# Designing an antibody Fv against an HNH endonuclease

The target is an HNH endonuclease from Aurantimonadaceae.

Target sequence (residues written without a prefix): MARKNRDESWLADEEAERAPPEPCWLCGRPLGKTVDRFHPIPKSRGGKDTVPVHPICRETIDANFTASELVRHAESGTPLTDNETVARFVKWVSGKPADFHSATKTGR

Starting Fv (heavy chain H: and light chain L:, each numbered sequentially): VH: EVQLVQSGAEVKKPGSSVKVSCKASGGSFRVYGISWVRQAPGQGLEWMGGIIPYNGKTNYAQKFQGRVTITADESTSTAYMELSSLRSEDTAVYYCARVGNFQTVYEFTSWGQGTLVTVSS VL: NFMLTQPHSVSESPGKTVTISCTRSSGSIDSSYLYWYQQRPGSAPTTVIYRGSIRPSGVPDRFSGSIDSSSNSASLTISGLKTEDEADYYCQSYDSSLKSVVFGGGTKLTVL

Co-folded model of the target and the binder:
């Protein structure tokens, strides 16, 4: 018996009707259909907690921060938008639909 | 989906301390910050400070430095704010608010119901 | 450090549009760190705008936020005013050098 079929969300109405989810951890826009899980403290540095992000936001974080930089932001309590490229990205996507996806910008 | 439930109203005497609790439910506690904001009667919102539960890092507004202590207990998903050396001017509603991500203590996404603290002799 | 200045009060009739300003005293206003809260009498604040212009789920689309770099200000605009919009409104930003939250003084909106 394939348990994967019983665990699929097509059996539960509440996934389709879940109202105010957490916003994207990076950009603050409402989340769409596709949601990535990001580790703000990297797994390689012992991070176990995840936060929801848009795929494009996840790609932007991955392209612009090393694991050491992410740890420094977490330890100091400083936002990733202190990075100019990421700040411009967040401003740029602020008017885009939740499932918007485009080529990821890189910077430094 | 995140709910913040605060402890009940308190009446305190000048010179004493108060400790207000804020229990979070409906989301991860460690990776989202908690801030404390107060509002005296007829006045605006005043930020007191915040905490990142992941490592206990705190930031305090200069006005409250030395009188406020903010802590978090991951095992109960509860943050606490303690204000010492109370004066009548500390009479206010005290709010906790969840921060949108833990690297900041300033992007408030959910608010507790508020706790009235009355300081009177 | 900087201040955020809001008008003390504004009023407008049902069905009309009101704009509440929030002017930053020094340094450039930054949409990445600009938020708006609504507080109805006797209630906790609620977030109506994130990051300059983003509406949380459940906030009516008649609420909008904008930034004007030339006047170094943010605006909350409420169109189609309803009596339920009568509330106090606060803008808020962040001072990264002090790691401190800065609130505007608040604006009382009266719907007449």
């Amino acid at each position: 018996m394939a348990r994967k079929n019983r665990d699929e969300s097509w059996l539960a109405d509440e996934e389709a009707e879940r109202a105010p989810p957490e916003p994207c951890w990076l950009c603050g826009r409402p989340l769409g259909k596709t949601v990535d899980r990001f580790h703000p403290i990297p797994k390689s540095r012992g991070g176990k907690d995840t936060v929801p992000v848009h795929p494009i936001c996840r790609e932007t974080i991955d392209a612009n921060f090393t694991a050491s930089e992410l740890v420094r932001h977490a330890e100091s309590g400083t936002p990733l938008t202190d990075n100019e490229t990421v700040a411009r990205f967040v401003k740029w996507v602020s008017g885009k639909p939740a499932d918007f996806h485009s080529a990821t910008k890189t910077g430094r | 989906e995140v709910q913040l439930v605060q402890s009940g109203a308190e009446v305190k005497k000048p010179g004493s301390s108060v400790k207000v609790s804020c229990k979070a439910s409906g989301g991860s506690f460690r990776v989202y910050g908690i801030s404390w904001v107060r509002q005296a009667p007829g006045q605006g919102l005043e930020w007191m400070g915040g905490i990142i539960p992941y490592n206990g890092k705190t930031n305090y507004a200069q006005k409250f430095q030395g009188r406020v202590t903010i802590t978090a207990d991951e095992s109960t998903s509860t943050a606490y704010m303690e204000l010492s050396s109370l004066r009548s001017e500390d009479t206010a509603v005290y709010y906790c608010a969840r921060v949108g991500n833990f690297q900041t203590v300033y992007e408030f996404t959910s608010w507790g119901q508020g706790t009235l603290v009355t300081v009177s002799s | 450090n900087f201040m955020l200045t809001q008008p003390h009060s504004v009023s407008e009739s049902p069905g009309k549009t009101v704009t509440i300003s929030c002017t930053r005293s020094s340094g450039s206003i930054d949409s990445s760190y600009l938020y708006w809260y609504q507080q109805r009498p006797g209630s906790a604040p609620t977030t109506v705008i994130y990051r300059g212009s983003i509406r949380p789920s459940g906030v009516p689309d008649r609420f909008s936020g904008s930034i004007d770099s030339s006047s170094n200000s943010a605006s909350l605009t409420i169109s189609g005013l309803k009596t339920e919009d009568e509330a106090d409104y606060y803008c808020q930003s962040y001072d990264s050098s002090l790691k401190s939250v800065v609130f505007g003084g608040g604006t009382k909106l009266t719907v007449l």

All structures and binding outcomes here are computed predictions, not measurements.

## CDR-H1, CDR-H3 and CDR-L2

What does H:V31K, a lysine in CDR-H1, do to the starting design?

Result: The mutant is a poorer predicted binder. H:V31 rests against target D49 and V51, whereas the lysine cannot be placed reliably, so contacts do not explain the loss. The starting design remains the current lead.

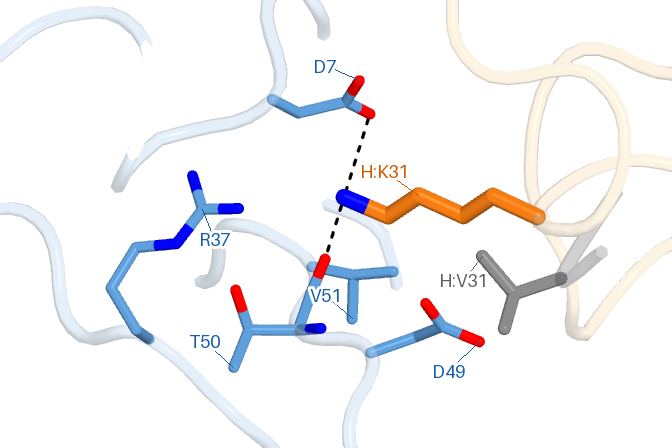
H:V31K near target D49, T50 and V51, with the old side chain gray, the new one orange and target residues blue. Here and below, any dashes link polar atoms that lie close in one sampled model; the text follows the consensus of the predictions, so the two can differ.

What about H:Q103Y, which puts an aromatic ring in CDR-H3?

Result: Predicted binding is improved. The glutamine touches target W25, T78, P79 and L80, and its backbone hydrogen-bonds to that of T78. Tyrosine gives up that bond and L80 but reaches H73, A74 and G77, suggesting that a broad ring covers this patch better. This mutant becomes the current lead.

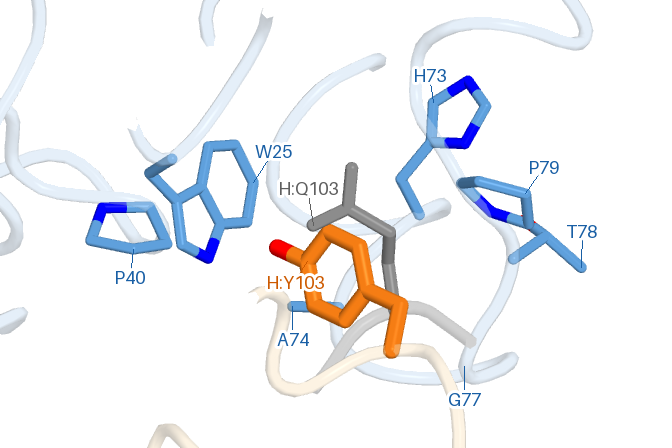
H:Q103Y with target W25, H73, A74, G77, T78 and P79.

How does H:Y103M/L:S57I, pairing changes in CDR-H3 and CDR-L2, fare?

Result: It is predicted to bind more weakly than the current lead. Methionine keeps target W25, H73 and A74 and adds L80, but loses G77, T78 and P79. L:I57 retains the serine's contact with P21 and adds P30. Losing the ring may be the cost, though neither change is tested alone.

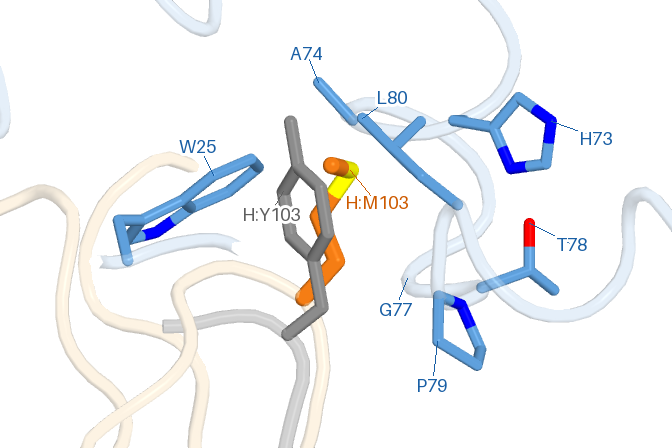
H:Y103M with target W25, H73, A74 and G77 through L80.

What happens with H:V31E, an acidic side chain in CDR-H1?

Result: Predicted binding is greatly reduced. In the current lead, valine lies against target D49. Glutamate reaches I41, G47 and K48 as well and hydrogen-bonds to the K48 and D49 backbone, with the Fv docked differently. Its negative charge sits near that of D49, and repulsion plausibly outweighs the new bonds.

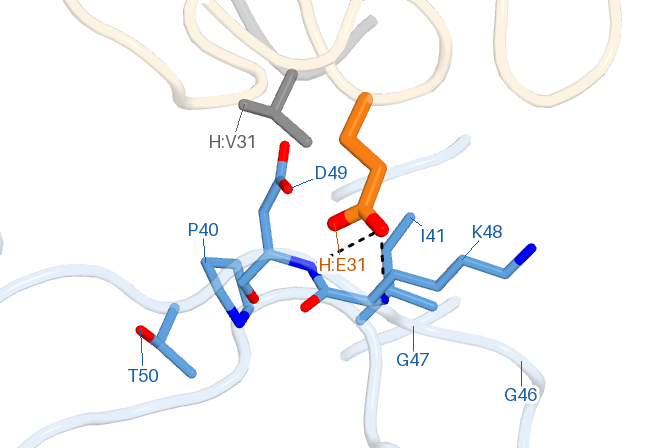
H:V31E with target I41, G47, K48 and D49.

What comes of enlarging CDR-L2 side chains with L:I54W/L:S57L?

Result: The pair is predicted to impair binding. L:I54 meets target G28, R29 and S94, and tryptophan trades G28 for P30 and G95. L:L57 touches P21, as the serine does. The extra bulk brings no apparent benefit, but neither change can be blamed individually.

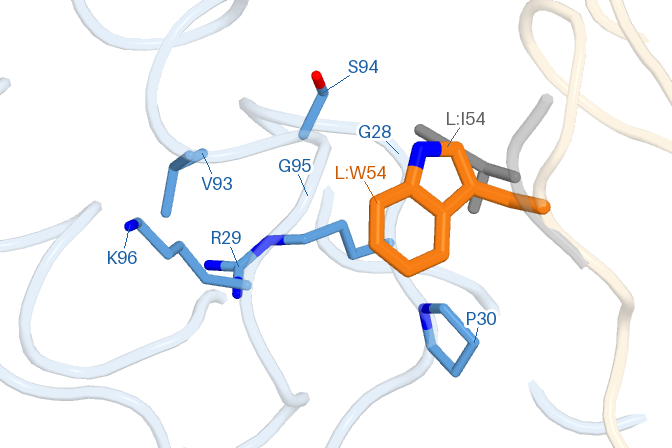
L:I54W with target G28, R29, P30, S94 and G95.

How does a small amide in CDR-H3, H:Y103N, compare with the ring?

Result: This is a far poorer predicted binder. Of the tyrosine's target partners, asparagine keeps only P79, losing W25, H73, A74, G77 and T78. It seems too short and polar to span the patch, and a new hydrogen bond from H:S28 to D49 does not compensate.

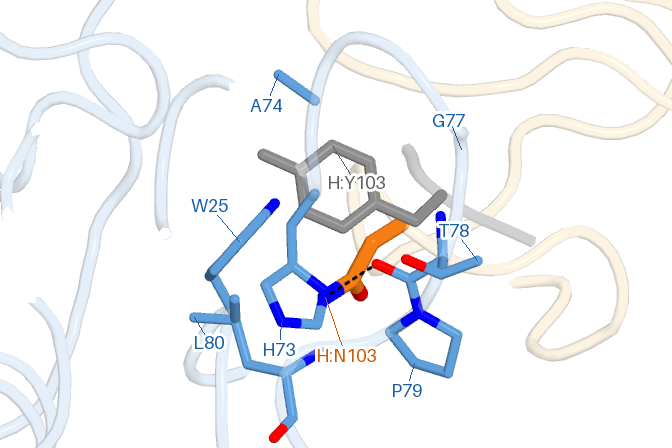
H:Y103N with target W25, H73, A74, G77, T78 and P79.

## CDR-H2 and neighboring CDR-H1

What does H:Y54I, swapping a ring for a branched side chain in CDR-H2, do?

Result: The mutant is predicted to bind more tightly. Both residues contact target I41 and A74. Elsewhere, H:V31 gains a backbone hydrogen bond to W25 and a contact with P40, so the smaller hydrophobic residue may let CDR-H1 settle closer. The current lead now carries H:Y54I/H:Q103Y.

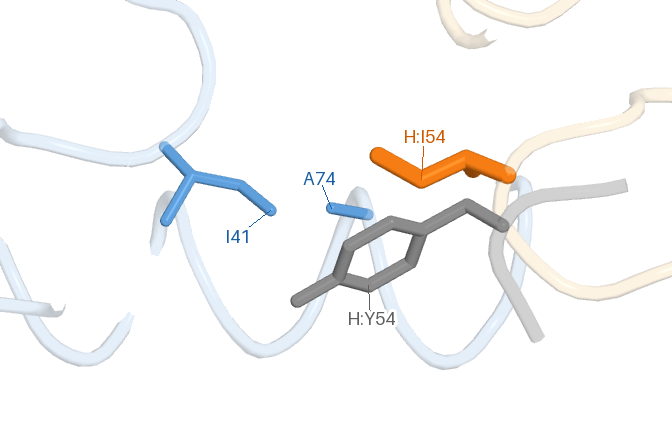
H:Y54I with target I41 and A74.

And H:V31Q, a polar but uncharged change in CDR-H1?

Result: Predicted binding falls sharply. Glutamine keeps the valine's contacts with target W25, P40 and D49, adds V51 and hydrogen-bonds to D49. However, H:S28 loses its bond to the T50 backbone. Since lysine and glutamate also fare worse, this position probably suits a compact, nonpolar residue.

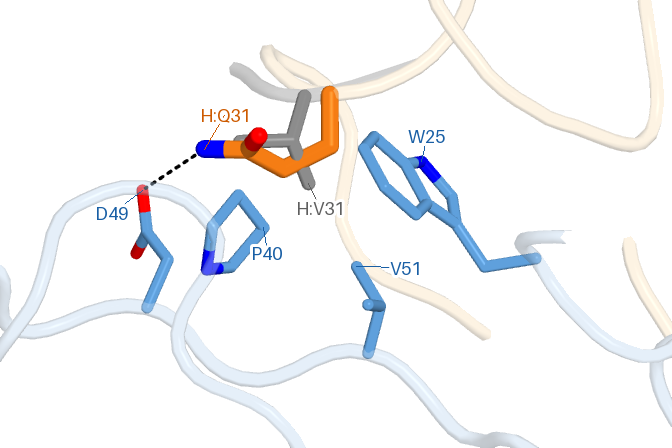
H:V31Q with target W25, P40, D49 and V51.

## Along CDR-H3, with CDR-L1

What is the effect of adding a hydroxyl with H:F102Y?

Result: Predicted binding is reduced. Both rings touch target W25, L26, P79 and T81, and both residues form a main-chain hydrogen bond with W25. Tyrosine loses L80, perhaps because its hydroxyl fits poorly in these largely nonpolar surroundings.

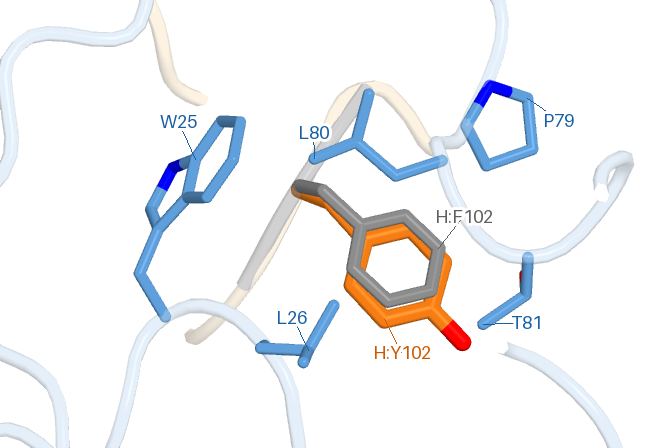
H:F102Y with target W25, L26, P79, L80 and T81.

What if H:Y103Q restores the original glutamine in the current lead?

Result: The reversion is predicted to bind much more weakly. Tyrosine here covers target W25, H73, A74, G77 and T78, while the glutamine's placement is too uncertain to describe. The outcome fits the earlier preference for a ring.

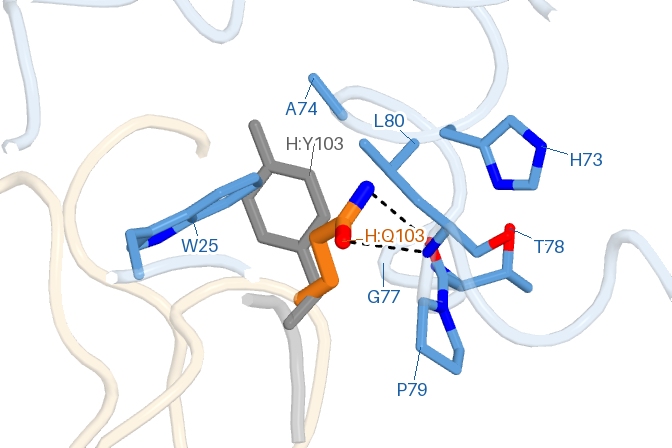
H:Y103Q with target W25, H73, A74, G77 and T78.

How does H:Y106R, a positive charge further along the loop, turn out?

Result: It is predicted to impair binding severely. Neither residue keeps a consistent hold on the target, so direct contacts offer no explanation. The tyrosine might instead support the shape of CDR-H3.

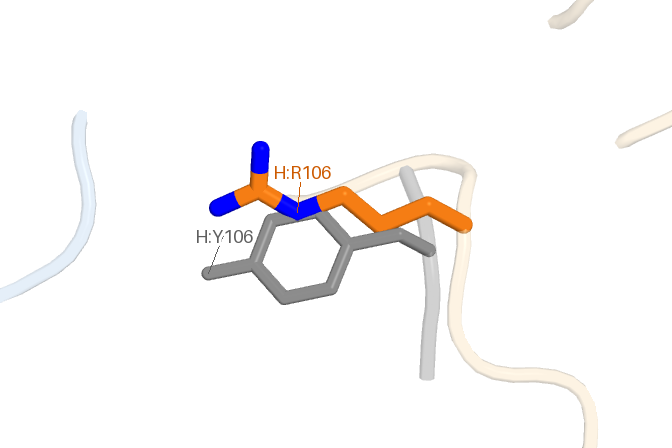
H:Y106R, with no target residue near enough to draw.

What follows from relocating a tyrosine within the loop through H:N101Y/H:Y103T?

Result: The mutant is a much poorer predicted binder. In the current lead, H:N101 and H:Y103 both lie against target W25, but neither replacement has a dependable modelled position. Removing H:Y103 is a likely cause, given the other mutants there, although H:N101Y may contribute.

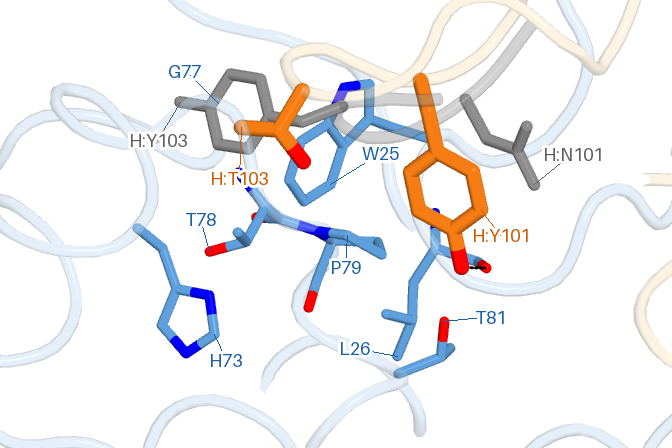
H:N101Y/H:Y103T with target W25, L26, H73, G77 and T78.

What about H:N101V/L:Y33F, which removes polar groups from CDR-H3 and CDR-L1?

Result: This is a better predicted binder. Valine touches target W25 as asparagine does, and its nonpolar surface may suit the indole ring better. Neither L:Y33 nor L:F33 steadily contacts the target, while H:E1 gains a contact with P21. The credit cannot be divided, and both changes join the current lead.

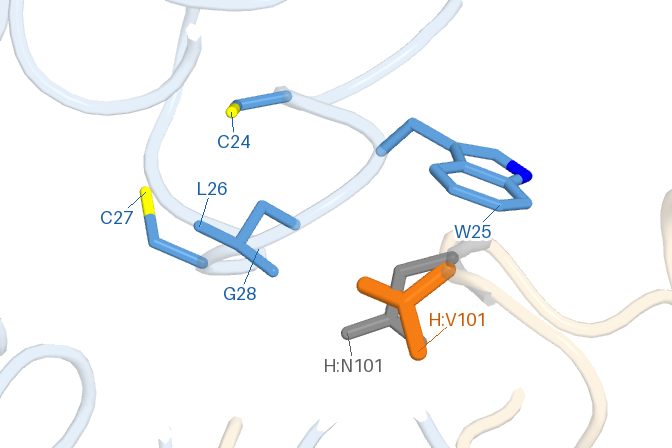
H:N101V with target C24 through G28.

How does H:Y103Q behave with that pair in place?

Result: Predicted binding is greatly reduced. Glutamine touches only target P79, leaving the tyrosine's patch around W25 and H73. H:V31 also loses its backbone bond to W25, H:I52 parts from G77 and H:F102 from L26. The ring therefore seems to help seat its neighbors too.

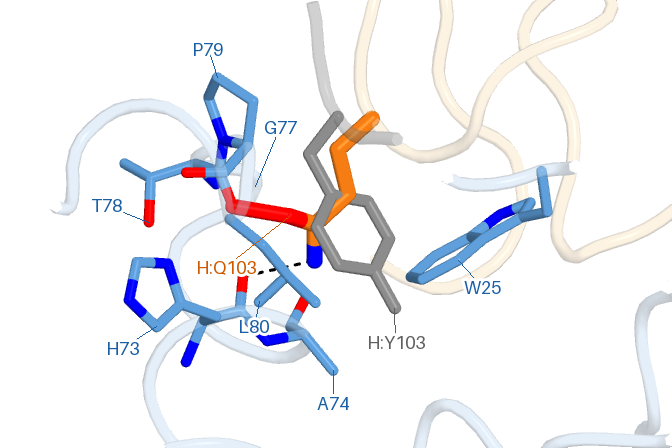
H:Y103Q with target W25, H73, A74, G77, T78 and P79.

## The aromatic residue of CDR-H1

What does a larger ring, H:Y32W, do?

Result: The mutant is predicted to bind far more weakly. Tyrosine hydrogen-bonds to target E22 and leans on W25 and V51. Tryptophan touches the same residues without that bond. H:E1 and H:V2 lose contact with P21 and E22, respectively, and H:S28 loses its bond to the T50 backbone. Both the missing hydroxyl and the added bulk may matter.

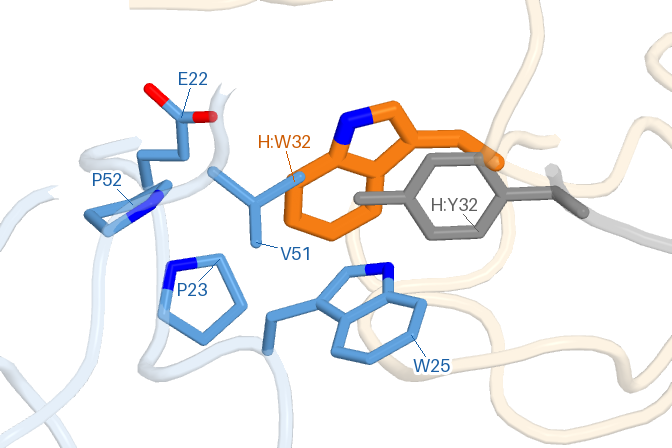
H:Y32W with target E22, W25 and V51.

## The whole interface

The best design carries H:Y54I/H:N101V/H:Q103Y/L:Y33F. It is a far better predicted binder than the start, and its interface is modelled with confidence.

Final sequence: VH: EVQLVQSGAEVKKPGSSVKVSCKASGGSFRVYGISWVRQAPGQGLEWMGGIIPINGKTNYAQKFQGRVTITADESTSTAYMELSSLRSEDTAVYYCARVGVFYTVYEFTSWGQGTLVTVSS VL: NFMLTQPHSVSESPGKTVTISCTRSSGSIDSSFLYWYQQRPGSAPTTVIYRGSIRPSGVPDRFSGSIDSSSNSASLTISGLKTEDEADYYCQSYDSSLKSVVFGGGTKLTVL

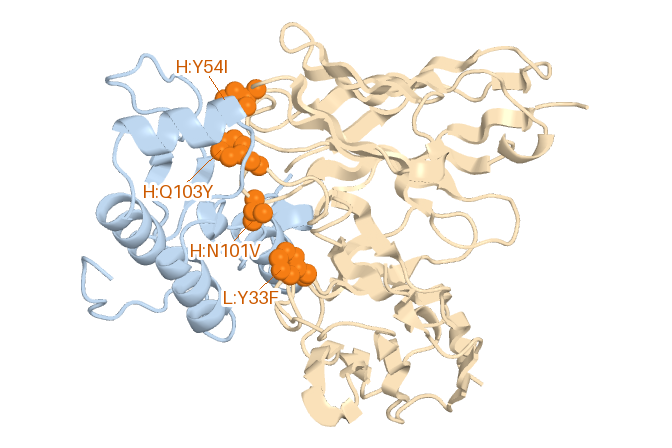
The final complex, with the target pale blue, the binder pale orange and side chains that differ from the start as orange spheres.

What does this target want from a binder?

The predictions favor aromatic and compact nonpolar side chains gathered around target W25. The clearest preference is for H:Y103, which spans W25, H73, A74, G77 and T78. Beside it, H:F102 offers a plain ring to L26 and P79 through T81. Branched hydrophobic residues suit H:V31, by P40 and D49, and H:I54, by I41 and A74. H:V101 also meets W25, though its predicted benefit is seen only together with L:Y33F.

Polar contacts surround this center. H:Y32 hydrogen-bonds to E22, and H:R98 and H:R30, neither of which is varied, form salt bridges with E22 and D49, respectively.

The predictions disfavor long polar or charged replacements for H:V31, nonaromatic replacements for H:Y103, a hydroxyl on H:F102, tryptophan in place of H:Y32, arginine in place of H:Y106 and the bulkier L:I54W/L:S57L pair. They also give no assurance that an extra contact or hydrogen bond helps, particularly when it brings like charges together or costs a neighbor its own bond.